# Mutating an antibody against a bacterial DUF4160 protein

The target was a bacterial DUF4160 domain-containing protein: MKATLRYFSKNRIQGRYVVELSIHEVAESRKYPDGIKYGLICRDLGTGDYVLMDNHHPKGPHVHVNDTEFTYDYVSDDQLIEDFKMLVLKELGLKL

The starting antibody Fv, numbered sequentially along each chain, was: VH: QVQLVQSGAEVKKPGSSVKVSCKASGGTFSNYAYNWVRQAPGQGLEWMGGISAYLDKANYAQKFQGRVTITADKSTSTAYMELSSLRSEDTAVYYCAREYKQTFTPTYGMGVWGQGTTVTVSS VL: QSVLTQPPSASGTPGQRVTISCSGSSSNIRRNSVNWYQQLPGTAPKLLIYDNNKRPSGVPDRFSGSKSGTSASLAISGLQSEDEADYYCAARERKLPVMVFGGGIKLTVL

Computed backbone of the complex, before any changes:
């Protein structure tokens, strides 16, 4: 699948959190109807707690907050990142 | 077995506000989104807005933006809808409905419905 | 006023297969899951189909959903008198976290 990078960052914060954001533009299809492929994760290495948002095939769009799974509807890159930051703050106590 | 039980019928005057409650029993309240849908006499269904109980984040139909407030109280497993500046055309049955799947947005399919609350606005 | 268009009525006879339609756009039906609701007279709506073609527990398999492009369809096979009801399609608008309903279609069983 051909993909064009829109955004990528990978950071370790406070020696404890690993944060990786990946957003690619892809051809619109049934598997990627918004024309975007993303993976956002923040993991607290101290507790093992994490927030994950991705839409990768075959599972498609989903959000994990530890063992709890939610569906997610993409609106925009900005909203995606903002929702991710909100979840990370609420669940892990880390302000990004 | 999840049930949604709504507060009773209300008669209101134009210009006032109404707050309808929707108590969920069974299941995990905080993992779902809750919708408010109204139906005027003889008319179709109209989505007003919904709330993610997990994020405490509400979204509203443009028509109701500024007049409707939707909230969720995790401690009582209750969602609320408050509609202000009531007019006669707000006379309707108001339904709450929970999404079928766990989600942050009220968009995947309303699988559990309350019994409806009739609100009559008359002078 | 609905961005999802349904014919106002449809009819069929017992045992027949009927198909009812919902027309939308690339900003809703094409991109987002379509749901179908049944509303019997005097009752709350009931979810019949979610995610285009999936049935919740308890919905008979004679109800089926499909979509193609910007249109969605609900098919009812083996039509029964109790299927006389209003049917609504619904979908999310692509760039907004909001839901829209079609105008509804009254199905009469003759």

Every structure and every verdict on binding here was a model's prediction, not a measurement.

## Heavy N31W and light R31V

The first mutant combined heavy N31W with light R31V and was far less likely to bind, by the model. In the parent, heavy N31 had rested against target F70, and light R31 had formed a salt bridge with target E28. The mutant could not be placed reliably. Tryptophan's bulk or the lost charge might have been responsible, but the pairing left that open.

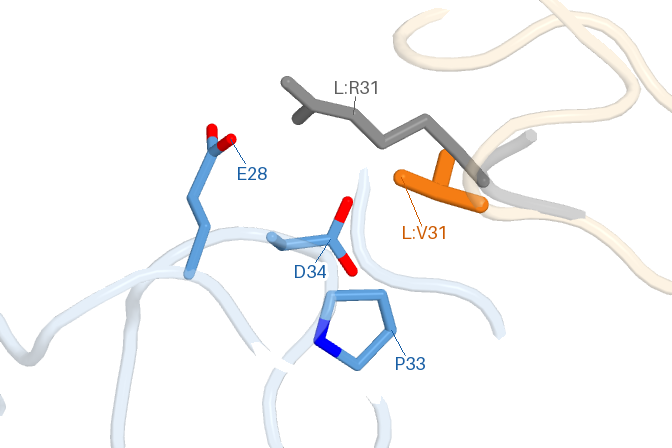
Light R31V, laid onto the parent's pose, with the old side chain gray, the new one orange, and target E28, P33 and D34 blue. In every panel, a dashed line is a polar contact in that particular model; the discussion ignores those that don't recur across predictions.

## Light R94S

Light R94S left the modelled likelihood of binding about where it was, and the parent stayed. This CDR-L3 arginine had paired with target E28 and D34, whereas serine only grazed target D34. Those salt bridges seemed dispensable, perhaps because exposed ion pairs often barely repay the cost of shedding water.

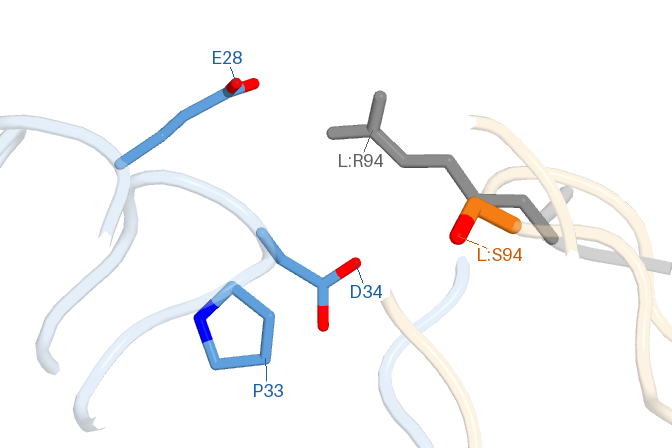
Light R94S beside target E28, P33 and D34.

## Light R31P

With light R31P, the model found binding about as likely as before, so the parent was retained. Proline gave up the salt bridge from CDR-L1 to target E28 and just brushed target P33. That tolerance cast suspicion on heavy N31W in the first mutant, although proline was an imperfect stand-in for valine.

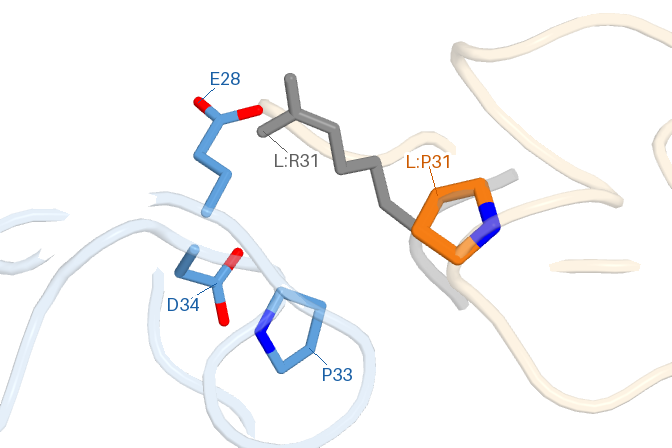
Light R31P near target E28, P33 and D34.

## Light R92K and light R94L

Together, light R92K and light R94L made binding less likely in the model, and neither was kept. Light R92 had lain against target D73 in a salt bridge, while light R94 had reached target E28 and D34. The new contacts were uncertain. Since light 94 had already tolerated losing its charge, lysine may have been a poor substitute for arginine's broad, flat tip at light 92, or leucine may have suited the acidic patch badly.

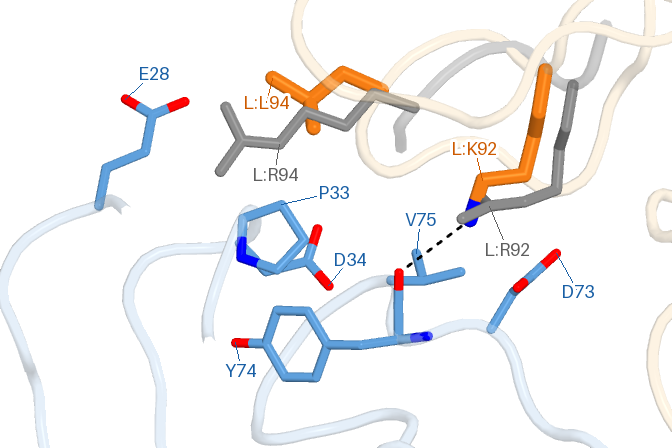
Light R92K and R94L with target E28, P33, D34, D73, Y74 and V75.

## Heavy T103V

Heavy T103V made no real difference to the predicted chance of binding and was not carried forward. In CDR-H3, threonine had both touched and hydrogen-bonded to target T71. Valine, similar in shape but without a hydroxyl, kept only the packing, which suggested that fit mattered more here than the hydrogen bond.

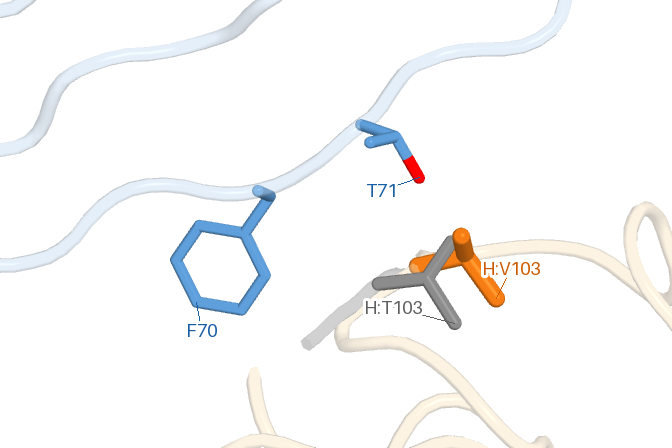
Heavy T103V beside target F70 and T71.

## Heavy D56S and light R92P

The model judged the mutant carrying heavy D56S and light R92P less likely to bind, and it was set aside. Heavy D56 had made no lasting contact with the target, but light R92 had paired with target D73. No dependable complex emerged. Proline, which removed the charge and constrained the backbone, was the likelier cause, though it was not tested alone.

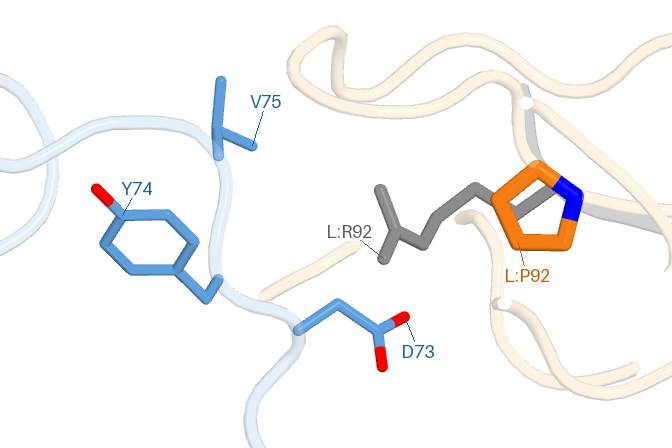
Light R92P near target D73, Y74 and V75.

## Heavy Y54M

The heavy Y54M mutant was about as likely to bind as its parent, by the model, and did not replace it. This CDR-H2 tyrosine had leaned on target F70, L87 and E91, with a hydrogen bond to the glutamate. Methionine kept only target F70 and L87. Covering that hydrophobic surface appeared to be the position's main job.

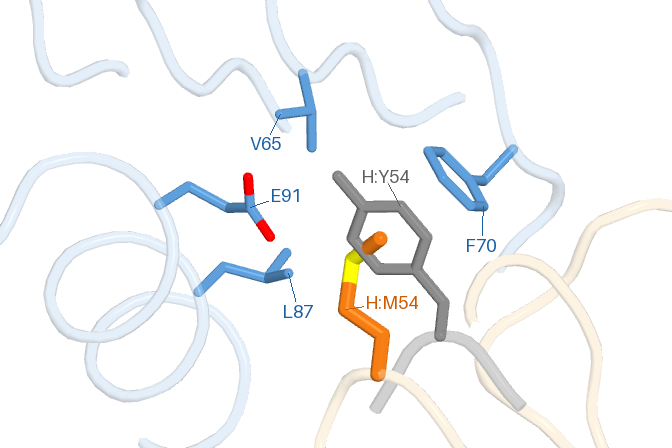
Heavy Y54M with target V65, F70, L87 and E91.

## Heavy F104M and light L96Q

Heavy F104M with light L96Q was far more likely to bind, by the model, and became the parent. Methionine sat against target V63, F70, Y72 and L87, as phenylalanine had, but its backbone now also hydrogen-bonded to the backbone of target T71. Next door, heavy T105 came to rest on target Y72. Light Q96 skimmed target V75, where leucine had held no consistent contact.

A flexible side chain may have filled the hydrophobic site while letting CDR-H3 settle closer to the target's backbone. Still, the mutations arrived together, so the gain belonged to the pair.

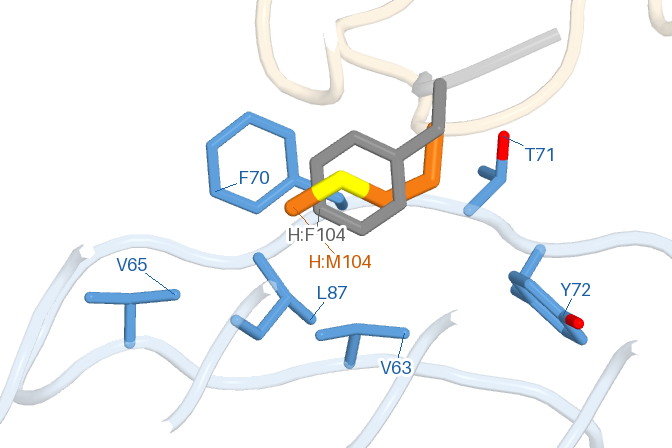
Heavy F104M among target V63, V65, F70, T71, Y72 and L87.

## Heavy Y54G

Predicted binding became less likely with heavy Y54G, so tyrosine stayed. In this parent it had covered target V65, F70, L87, K90 and E91 and hydrogen-bonded to the glutamate. Glycine offered only a backbone hydrogen bond to target K90. Heavy K101 also left target T71, and heavy M104 left target Y72. Removing the side chain probably uncovered the hydrophobic surface and loosened the neighbouring loop.

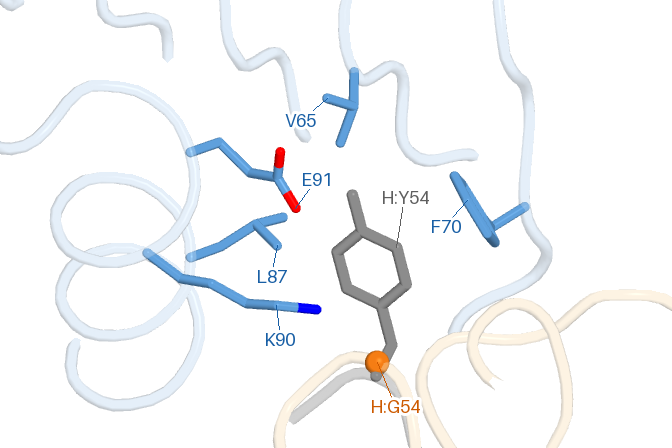
Heavy Y54G with target V65, F70, L87, K90 and E91.

## Heavy Y54V and light Q96L

Pairing heavy Y54V with light Q96L lowered the modelled likelihood of binding, and the parent stood. Valine touched target F70 and made a backbone hydrogen bond to target K90, but missed target V65, L87 and E91. Heavy K101 lost target T71, while heavy M104 picked up target M53. At light 96, either residue only grazed target V75. Valine's short reach was thus a plausible explanation, though the light-chain reversion could have contributed.

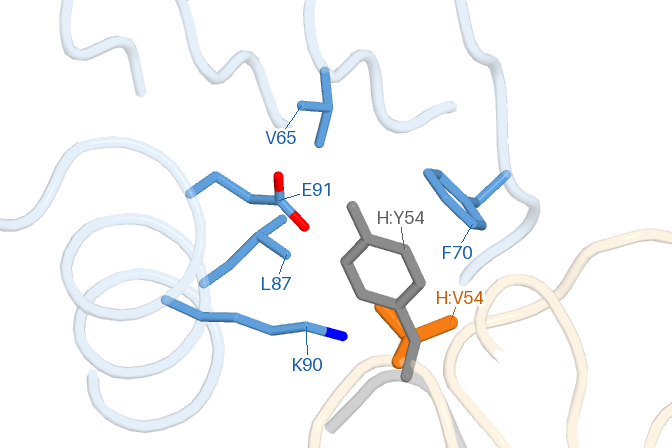
Heavy Y54V near target V65, F70, L87, K90 and E91.

## Light R94S, alongside heavy M104 and light Q96

On this background, light R94S made binding more likely, by the model, and the mutant became the parent. Arginine's salt bridge to target E28 gave way to a glancing contact with target D34. Meanwhile, light K95 settled against target D34 and Y74, and heavy T105 gained a hydrogen bond to target D73. The smaller residue may have made room for its neighbours. Its earlier neutral result suggested that the benefit depended on the surrounding sequence.

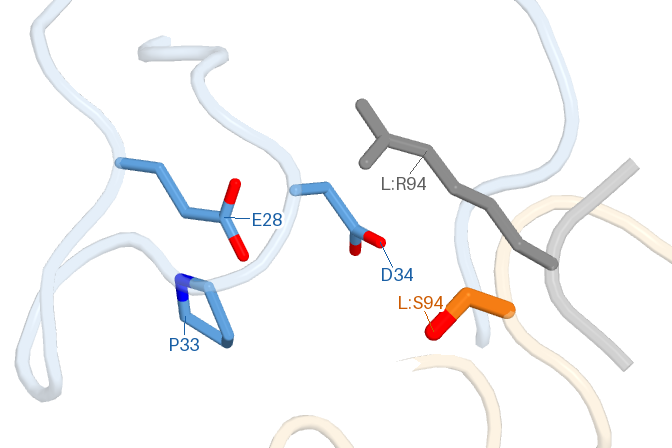
Light R94S with target E28, P33 and D34.

## Heavy N31E

By the model, heavy N31E left the antibody far less likely to bind, and it was dropped. Glutamate in CDR-H1 still lay against target F70, as asparagine had, but light R30 lost its salt bridge to target E28 and light K95 lost target Y74. The local contact did not explain so large a fall. A negative charge may have been unwelcome beside an aromatic ring on an already acidic surface.

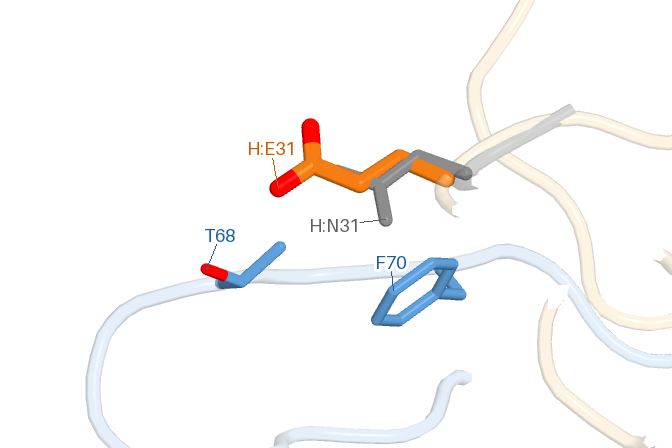
Heavy N31E beside target T68 and F70.

## Light S94G

Binding was predicted to be far less likely after light S94G, so serine remained. Its faint contact with target D34 vanished, light R30 lost its bridge to target E28, and light R31 and K95 stopped packing against target E28 and D34, respectively. A new salt bridge from light R31 to target D34 and contact between heavy L55 and target M86 did not compensate. Glycine's flexibility may have unsettled the loop and its neighbours.

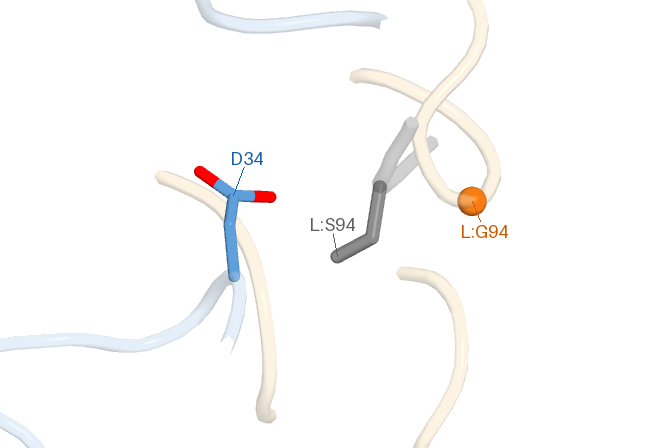
Light S94G near target D34.

## Heavy M104D and light P97G

Heavy M104D plus light P97G sharply reduced the modelled chance of binding, and neither was retained. Methionine had occupied the site formed by target V63, F70, Y72 and L87, and proline had rested on target V75. The mutant's placement was unreliable. Burying a carboxylate among hydrophobic residues would probably have been costly, and glycine could also have slackened CDR-L3.

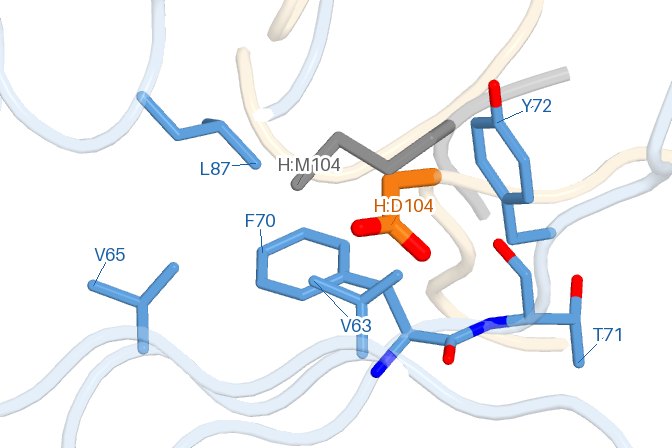
Heavy M104D, laid onto the parent's pose, among target V63, V65, F70, T71, Y72 and L87.

## Heavy T105I and light R92T

The model rated heavy T105I with light R92T far less likely to bind, leaving the parent in place. Heavy T105 had touched target Y72 and D73, hydrogen-bonding to the aspartate. Light R92 had formed a salt bridge with that same aspartate and a hydrogen bond to the backbone of target Y74. No trustworthy structure resulted, but the mutations plausibly deprived target D73 of polar partners from both chains.

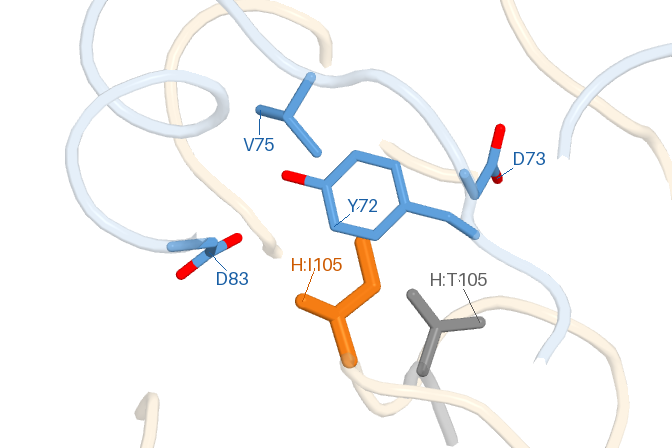
Heavy T105I with target Y72, D73, V75 and D83.

## Heavy Y54V and light R31Y

Combining heavy Y54V and light R31Y made predicted binding far less likely, and the parent was kept. Heavy Y54 had spanned target F70, L87, K90 and E91, and light R31 had paired with target E28. The new arrangement could not be established. Valine may again have been too short, while tyrosine may have crowded the acidic patch, but their effects were not separated.

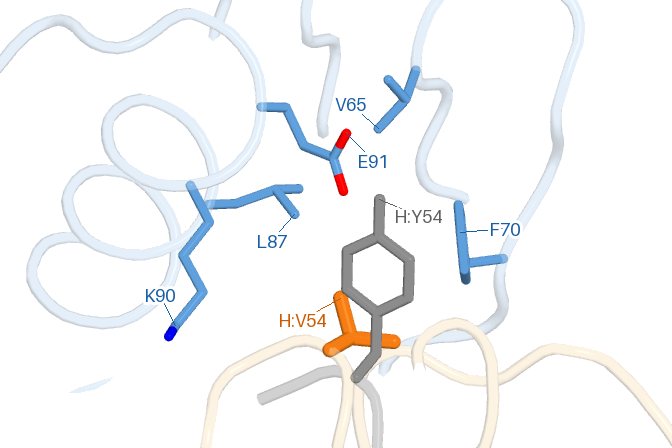
Heavy Y54V beside target V65, F70, L87, K90 and E91.

## Heavy F104M, light R94S and light L96Q together

The best design carried heavy F104M, light R94S and light L96Q, and by the model it was far more likely to bind than the starting antibody.

Its sequence was: VH: QVQLVQSGAEVKKPGSSVKVSCKASGGTFSNYAYNWVRQAPGQGLEWMGGISAYLDKANYAQKFQGRVTITADKSTSTAYMELSSLRSEDTAVYYCAREYKQTMTPTYGMGVWGQGTTVTVSS VL: QSVLTQPPSASGTPGQRVTISCSGSSSNIRRNSVNWYQQLPGTAPKLLIYDNNKRPSGVPDRFSGSKSGTSASLAISGLQSEDEADYYCAARESKQPVMVFGGGIKLTVL

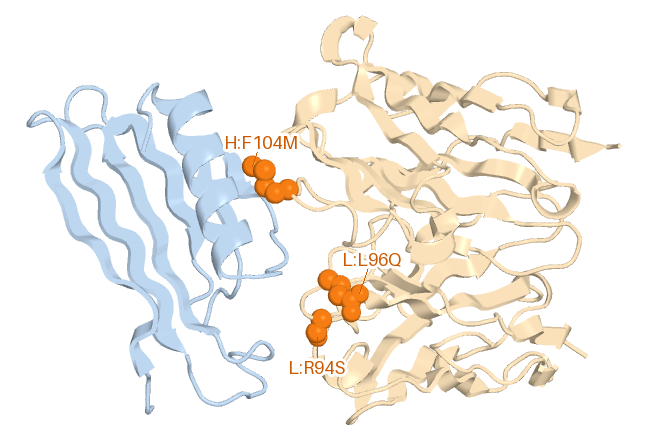
The whole final complex, with the target pale blue, the antibody pale orange, and side chains that differed from the start as orange spheres.

So what did this target want? The predictions favored hydrophobic cover around target F70 and L87. That meant methionine at heavy 104, introduced with glutamine at light 96, and a large side chain such as tyrosine or methionine at heavy 54. Heavy Q102 and M104 also tied CDR-H3 to target T71 through backbone hydrogen bonds.

Around that core, the favored design met acidic residues with polar or positive partners: light R92 and heavy T105 at target D73, heavy K57 at target D83, and light R30, R31 and K95 around target E28 and D34. Not every salt bridge helped, since serine was preferred to arginine at light 94 on the later background.

The predictions argued against glycine at heavy 54 or light 94, and against glutamate at heavy 31. Less directly, the paired mutations warned against bulk at heavy 31, valine at heavy 54, a negative charge at heavy 104, and replacing light R92.